The site on this CFEM domain-containing protein from Agaricales posed a problem of mixed chemistry. Its largely helical surface was rich in aspartate and glutamate, with small nonpolar patches between them. A binder had to cover those patches without stranding the neighboring carboxylates away from both water and a polar partner.

Target sequence: MRFSKALLLTALATASSASVLMWRRQDIPQCALKCRASTDPGGCDLDDSACLCKNEDFVTNVKECITDTCDADDVATSLEIIEAQCAAAGVPIDA

Starting design, an 85-residue minibinder: HHHNQGLNGETLEEIMQKMIKRIMKTIIIKMMRIVFRREDRTEARIEALMGTQPEAVRRLMRRLARLEAMMRRLKRMLKMVLRMP

Co-folded model of the target and the binder:
């Protein structure tokens, strides 16, 4: 049984009307934020996107956590976000 | 190895590898979406019939186990694709 689905559904319900302008939640799924937070940054500051994007182990571990824990729609969204954020930080990666 | 350079300074081989990886990711993720929706429907049916139709629940649990195995295989495939250069 997939017990985490109830938590994801609850989060969606609470974000209904106010989220049109704050629909950045579609841009950064909650499961991906949890994966980023739970992965060893390898000595990088949390706000140093260029450092994080250069750390191949960090990037790989985050992508694998996303694959294992996010639903399929959020996997697709999260991989695109990682690629875009690293490109914006000047460290393009192939997500 | 080809020495052709494409836009942005990438070789033709690098461009083709990125395209192949993106196509494979897209296909695997589409398959995962299908399996995920089937898992959701199967779980909902189990919950609706729990306690009232034990034979139907057992059949649905076997179906759910097969869907979960398929999802595990798809996740392994996606991880292999994500490691491609």
């Amino acid at each position: 049984m997939r017990f985490s689905k109830a938590l994801l559904l609850t989060a969606l319900a609470t974000a209904s009307s106010a989220s049109v302008l704050m629909w950045r939640r579609q841009d950064i799924p909650q499961c991906a934020l949890k994966c980023r937070a739970s992965t060893d940054p390898g000595g990088c500051d949390l706000d140093d996107s260029a450092c994080l994007c250069k750390n191949e182990d960090f990037v790989t571990n985050v992508k694998e956590c996303i694959t294992d824990t996010c639903d399929a729609d959020d996997v697709a969204t999260s991989l695109e976000i990682i690629e875009a954020q690293c490109a914006a930080a000047g460290v393009p990666i192939d997500a | 190895h080809h020495h052709n350079q494409g836009l942005n300074g990438e070789t033709l081989e690098e461009i083709m590898q990125k395209m192949i990886k993106r196509i494979m990711k897209t296909i695997i993720i589409k398959m995962m979406r299908i399996v995920f929706r089937r898992e959701d429907r199967t779980e909902a049916r189990i919950e609706a019939l729990m306690g009232t139709q034990p034979e139907a629940v057992r059949r649905l649990m076997r179906r759910l186990a097969r869907l979960e195995a398929m999802m595990r295989r798809l996740k392994r495939m996606l991880k292999m694709v994500l490691r491609m250069p």

The binder met the site with two helices, both rich in lysine and arginine. All structures and binding effects described here were computed, and however reasonable they seem, none was measured. Each mutant was built on and compared with the template, meaning the best design up to that point.

## Mutant 1: R33->A

R33, on the binder's first helix, lay against target A72 and formed a salt bridge with D73. The mutation R33->A was expected to hurt, and the template was kept. The mutant could not be placed reliably on the target, perhaps because a lone methyl group was too short to cover this patch.

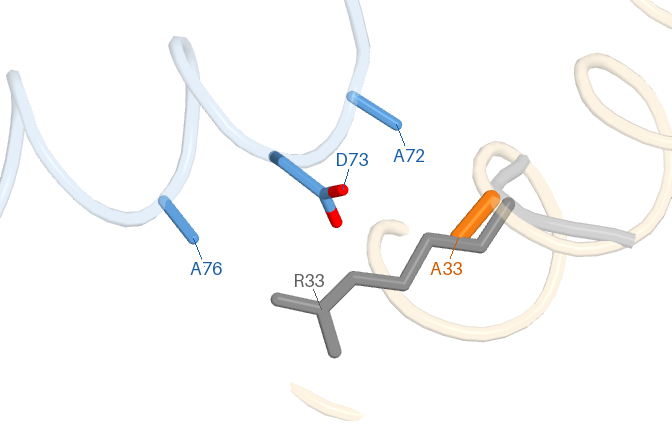
R33->A near target A72, D73 and A76, with the old side chain in gray, the new one in orange and target residues in blue. These views use one predicted model apiece and draw its polar contacts as dashes; the text goes by what most predictions agree on, which may be fewer bonds.

## Mutant 2: L82->F

On the second helix, L82 only grazed target K63, T67 and L79. With L82->F, the binder was predicted to bind much more tightly, and this mutant became the template.

The ring settled against target L79 and K63, probably filling a space that leucine had left loose. A lysine's hydrocarbon stem can serve as a nonpolar surface for such a ring. Elsewhere, binder F36 gained contact with target A72 and binder R83 with target T60, while binder K21 lost its salt bridge to target D94.

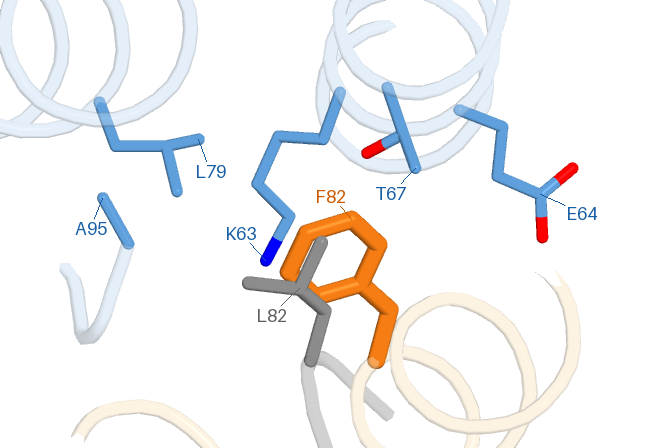
L82->F among target K63, E64, T67, L79 and A95.

## Mutant 3: L78->N

Binder L78, one turn before F82, rested on target T67. The predicted effect of L78->N was strongly negative, so leucine stayed. No dependable pose emerged. Asparagine is shorter, polar and a poorer helix former, and it likely could not replace leucine's nonpolar contact with the threonine.

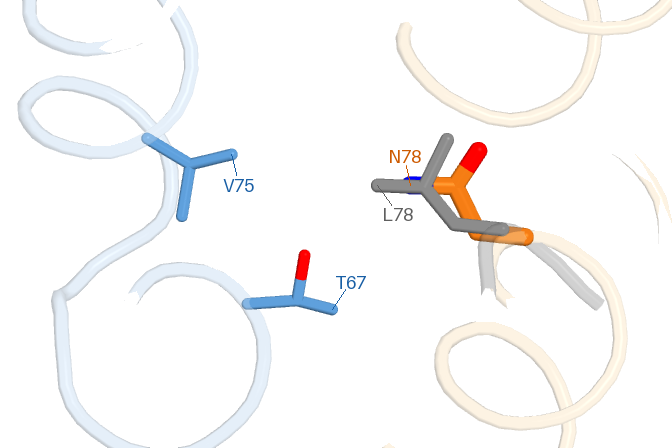
L78->N overlaid on the earlier pose, with target T67 and V75.

## Mutant 4: F36->Q

F36, on the first helix, leaned against target D71 and A72. F36->Q was computed to be favorable and joined F82 in the template.

Glutamine made only slight contact with the same residues, so the gain did not come from added packing. A flexible, polar side chain may have suited this acidic edge better, leaving D71 freer to stay hydrated.

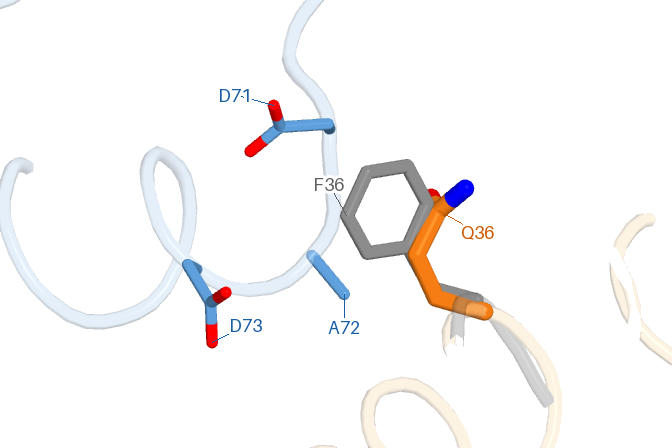
F36->Q beside target D71, A72 and D73.

## Mutant 5: R83->I

On the second helix, binder R83 lay along target T60 and paired with E64. Predicted binding was sharply reduced by R83->I, and the mutation was dropped. The mutant's position on the target was uncertain. Isoleucine had neither the reach nor the charge to pair with E64, which plausibly explained the loss.

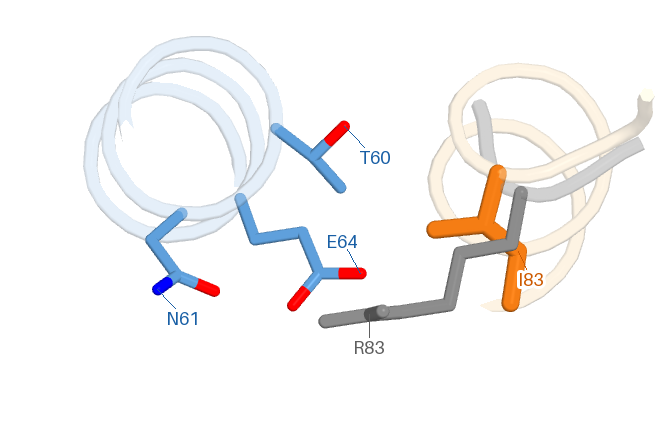
R83->I overlaid on the earlier pose, with target T60, N61 and E64.

## Mutant 6: R22->K

R22, on the binder's first helix, formed salt bridges with target E83 and D94. R22->K left predicted binding essentially unchanged, and arginine was retained. Lysine only brushed those acids. Either a nearby positive charge was enough, or these particular bridges contributed little.

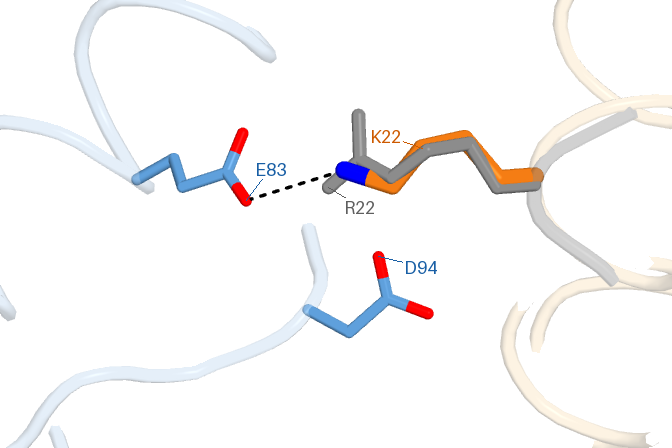
R22->K with target E83 and D94.

## Mutant 7: E39->I

E39, on the first helix, had paired with target R2 in the starting design but had no persistent contact in the template. E39->I was computed to be neutral and was not adopted. Isoleucine also stayed clear of the target. Binder I29 regained a contact with target A76 seen in the starting design, with no evident benefit.

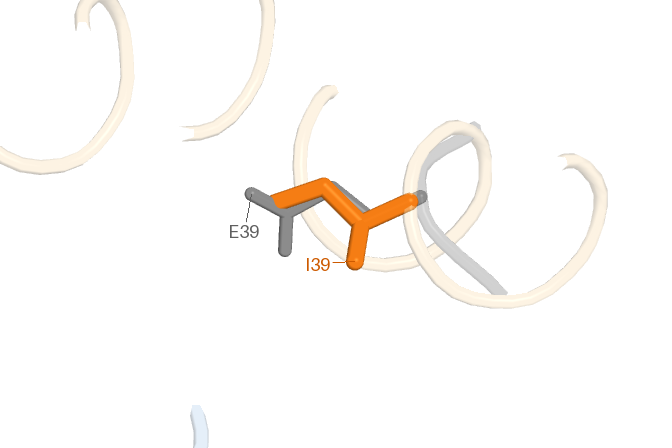
E39->I, with no target residue close enough to be drawn.

## Mutant 8: H3->N

H3 sat in the binder's N-terminal loop, without a lasting target contact. H3->N was expected neither to help nor to hurt, leaving the template as it was. Asparagine found no partner either, as might be anticipated for a polar exchange away from the interface.

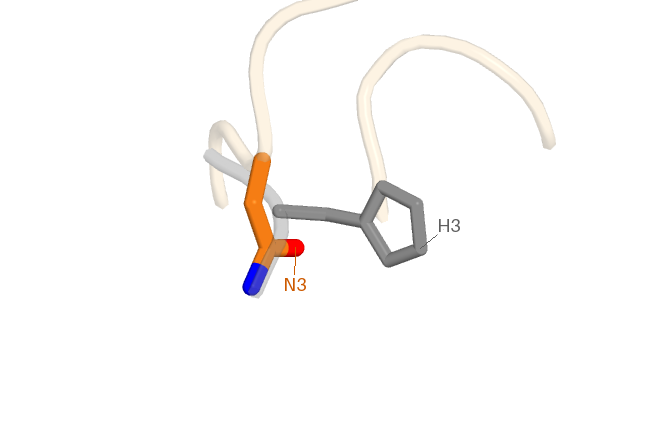
H3->N, with no target residue within drawing range.

## Mutant 9: A44->D

Binder A44, far along the first helix, made no consistent contact with the target. The predicted effect of A44->D was negligible, and alanine remained. Aspartate formed no stable contact, so its charge was probably too far from the acidic site to be repelled appreciably.

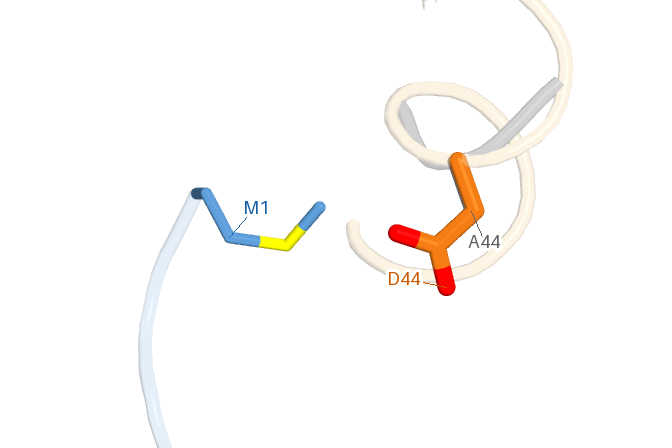
A44->D near target M1, with the old binder overlaid on the new pose.

## Mutant 10: I15->T

I15, early in the first helix, did not engage the target steadily. Predicted binding was about the same after I15->T, which was not carried forward. Threonine likewise stayed out of the interface, and the contact between binder I29 and target A76 returned without an apparent gain.

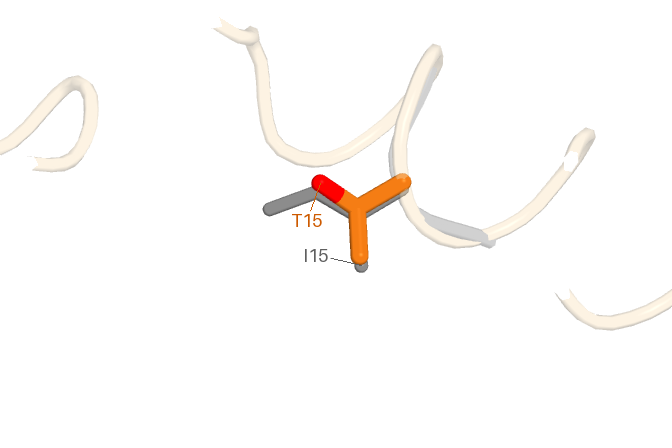
I15->T, with the old binder overlaid on the new pose and no target residue near enough to show.

## Mutant 11: M32->Q

M32, on the first helix, lightly touched target A72 and V75. M32->Q was computed to be highly unfavorable, and methionine was kept.

No trustworthy pose was obtained, and the faint original contacts did not explain so large a loss. An amide may have been poorly accommodated beside this nonpolar patch, or methionine may have helped hold the binder's own helices together.

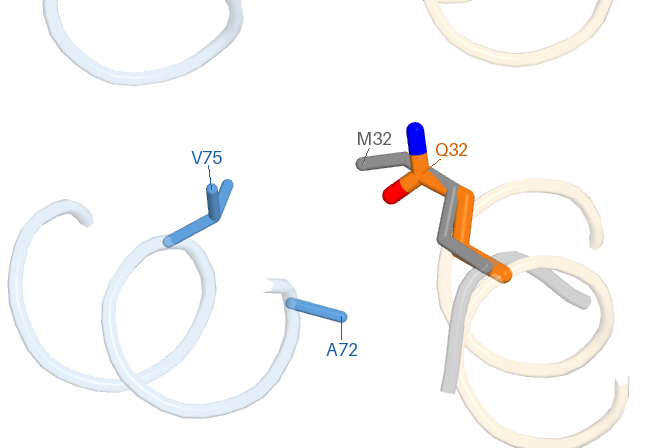
M32->Q overlaid on the earlier pose, with target A72 and V75.

## Mutant 12: Q36->I

The template's Q36 skimmed target D71 and A72. The Q36->I mutant was predicted to bind far more weakly and was set aside.

Isoleucine pressed against A72 and no longer touched D71, while binder I29 again met target A76. Both nonpolar residues tried at position 36 made firmer contact than glutamine yet fared worse, suggesting a preference for polarity beside D71. Isoleucine's branching close to the backbone may have added a further cost.

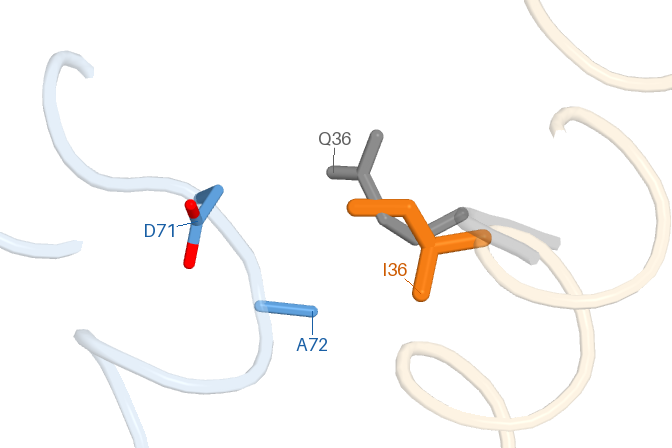
Q36->I next to target D71 and A72.

## Mutant 13: R33->I

Binder R33 still covered target A72 and formed its salt bridge with D73. With R33->I, predicted binding was effectively unchanged, so arginine stayed.

Isoleucine lay against both A72 and D73 without an ion pair, and binder I29 contacted target A76. Taken with the alanine mutant, which was made on an earlier template, this suggested that bulk mattered more than charge at position 33.

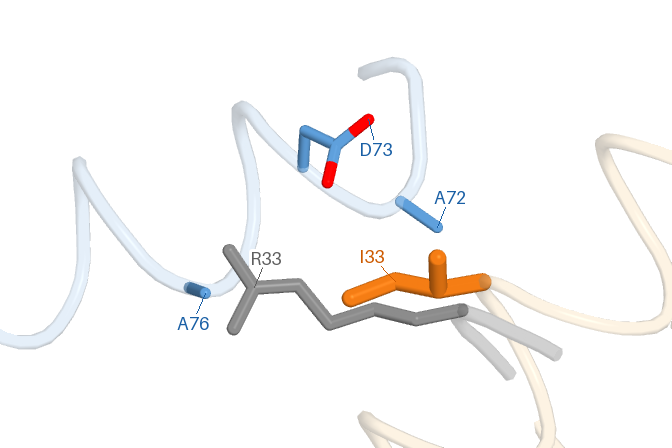
R33->I with target A72, D73 and A76.

## Mutant 14: M16->L

M16, on the first helix, had no regular target partner. M16->L was computed to make little difference, and the template stood. Leucine, a similar nonpolar residue, also remained outside the interface. Binder I29 touched target A76 once more, a contact that had not tracked with better outcomes.

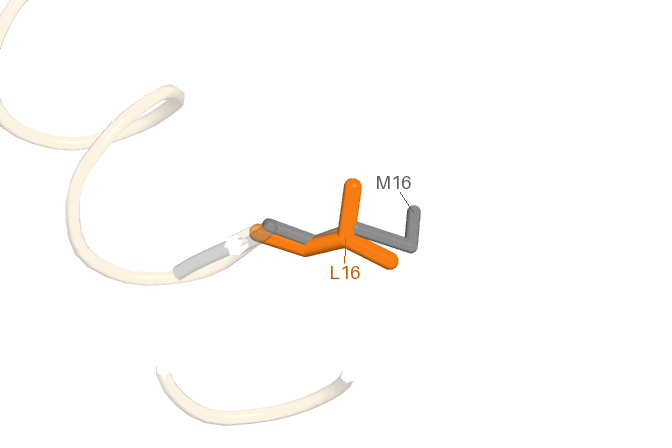
M16->L, with no target residue close enough to appear.

## Mutant 15: K79->G

On the second helix, binder K79 stretched across target E64, T67 and D68, forming a salt bridge with D68. K79->G was expected to hurt badly and was not kept. Glycine held no steady contact with the target. Losing both the packing and the ion pair was the likely cause, possibly compounded by glycine's tendency to loosen helices.

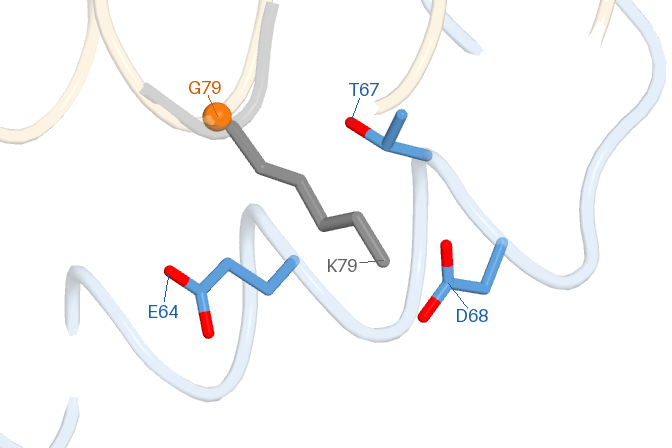
K79->G opposite target E64, T67 and D68.

## Mutant 16: K79->F

K79->F replaced the same binder lysine, which spanned target E64, T67 and D68 and paired with D68. The predicted effect was negative, though less so than for glycine, and lysine was retained.

The ring covered the same residues but could not form the salt bridge. Bulk apparently recovered part of lysine's contribution, while the flanking carboxylates still favored a positive charge.

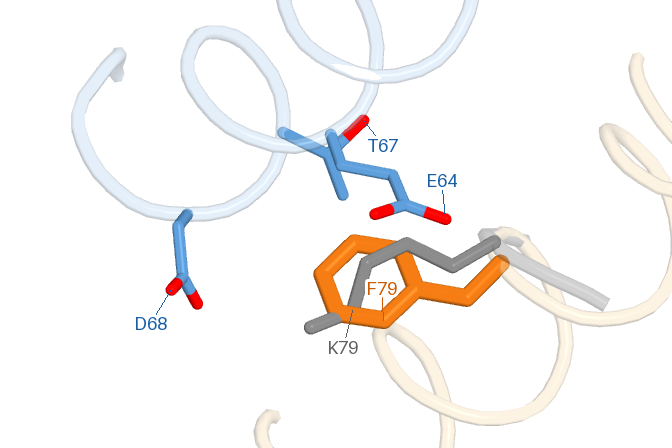
K79->F with target E64, T67 and D68, the old binder overlaid on the new pose.

## The resulting design

The best design overall carried L82->F and F36->Q. It was predicted to bind much more tightly than the starting design, with a confidently modelled interface.

Final sequence: HHHNQGLNGETLEEIMQKMIKRIMKTIIIKMMRIVQRREDRTEARIEALMGTQPEAVRRLMRRLARLEAMMRRLKRMLKMVFRMP

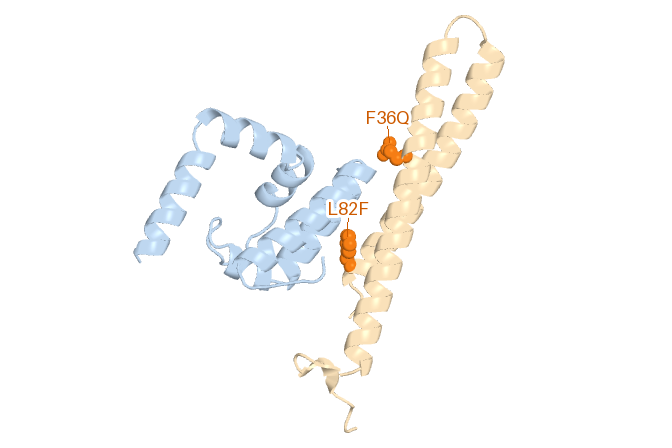
The final complex, with the target in pale blue, the binder in pale orange and side chains that differ from the start as orange spheres.

## What the target favored

On the binder's second helix, the predictions favored an aromatic ring at position 82 against target K63 and L79, and nonpolar leucine at 78 against target T67. Around these they favored long, positive side chains, with binder K79 pairing with target D68 and binder R83 with target E64.

On the first helix, they favored methionine over glutamine at 32, enough bulk at 33 to cover target A72, and polar glutamine at 36 beside target D71. Either arginine or lysine served at 22. Binder K25 paired with target D94 and hydrogen-bonded to the A95 backbone, and binder K75 bonded to the target D68 backbone, but neither was tested.

The changes to avoid, according to the predictions, were amides at binder positions 32 and 78, nonpolar residues at 36, trimming 33 or 79 to a very small residue, and removing the positive charge at 79 or 83. The mutations tried away from the interface offered no computed gain.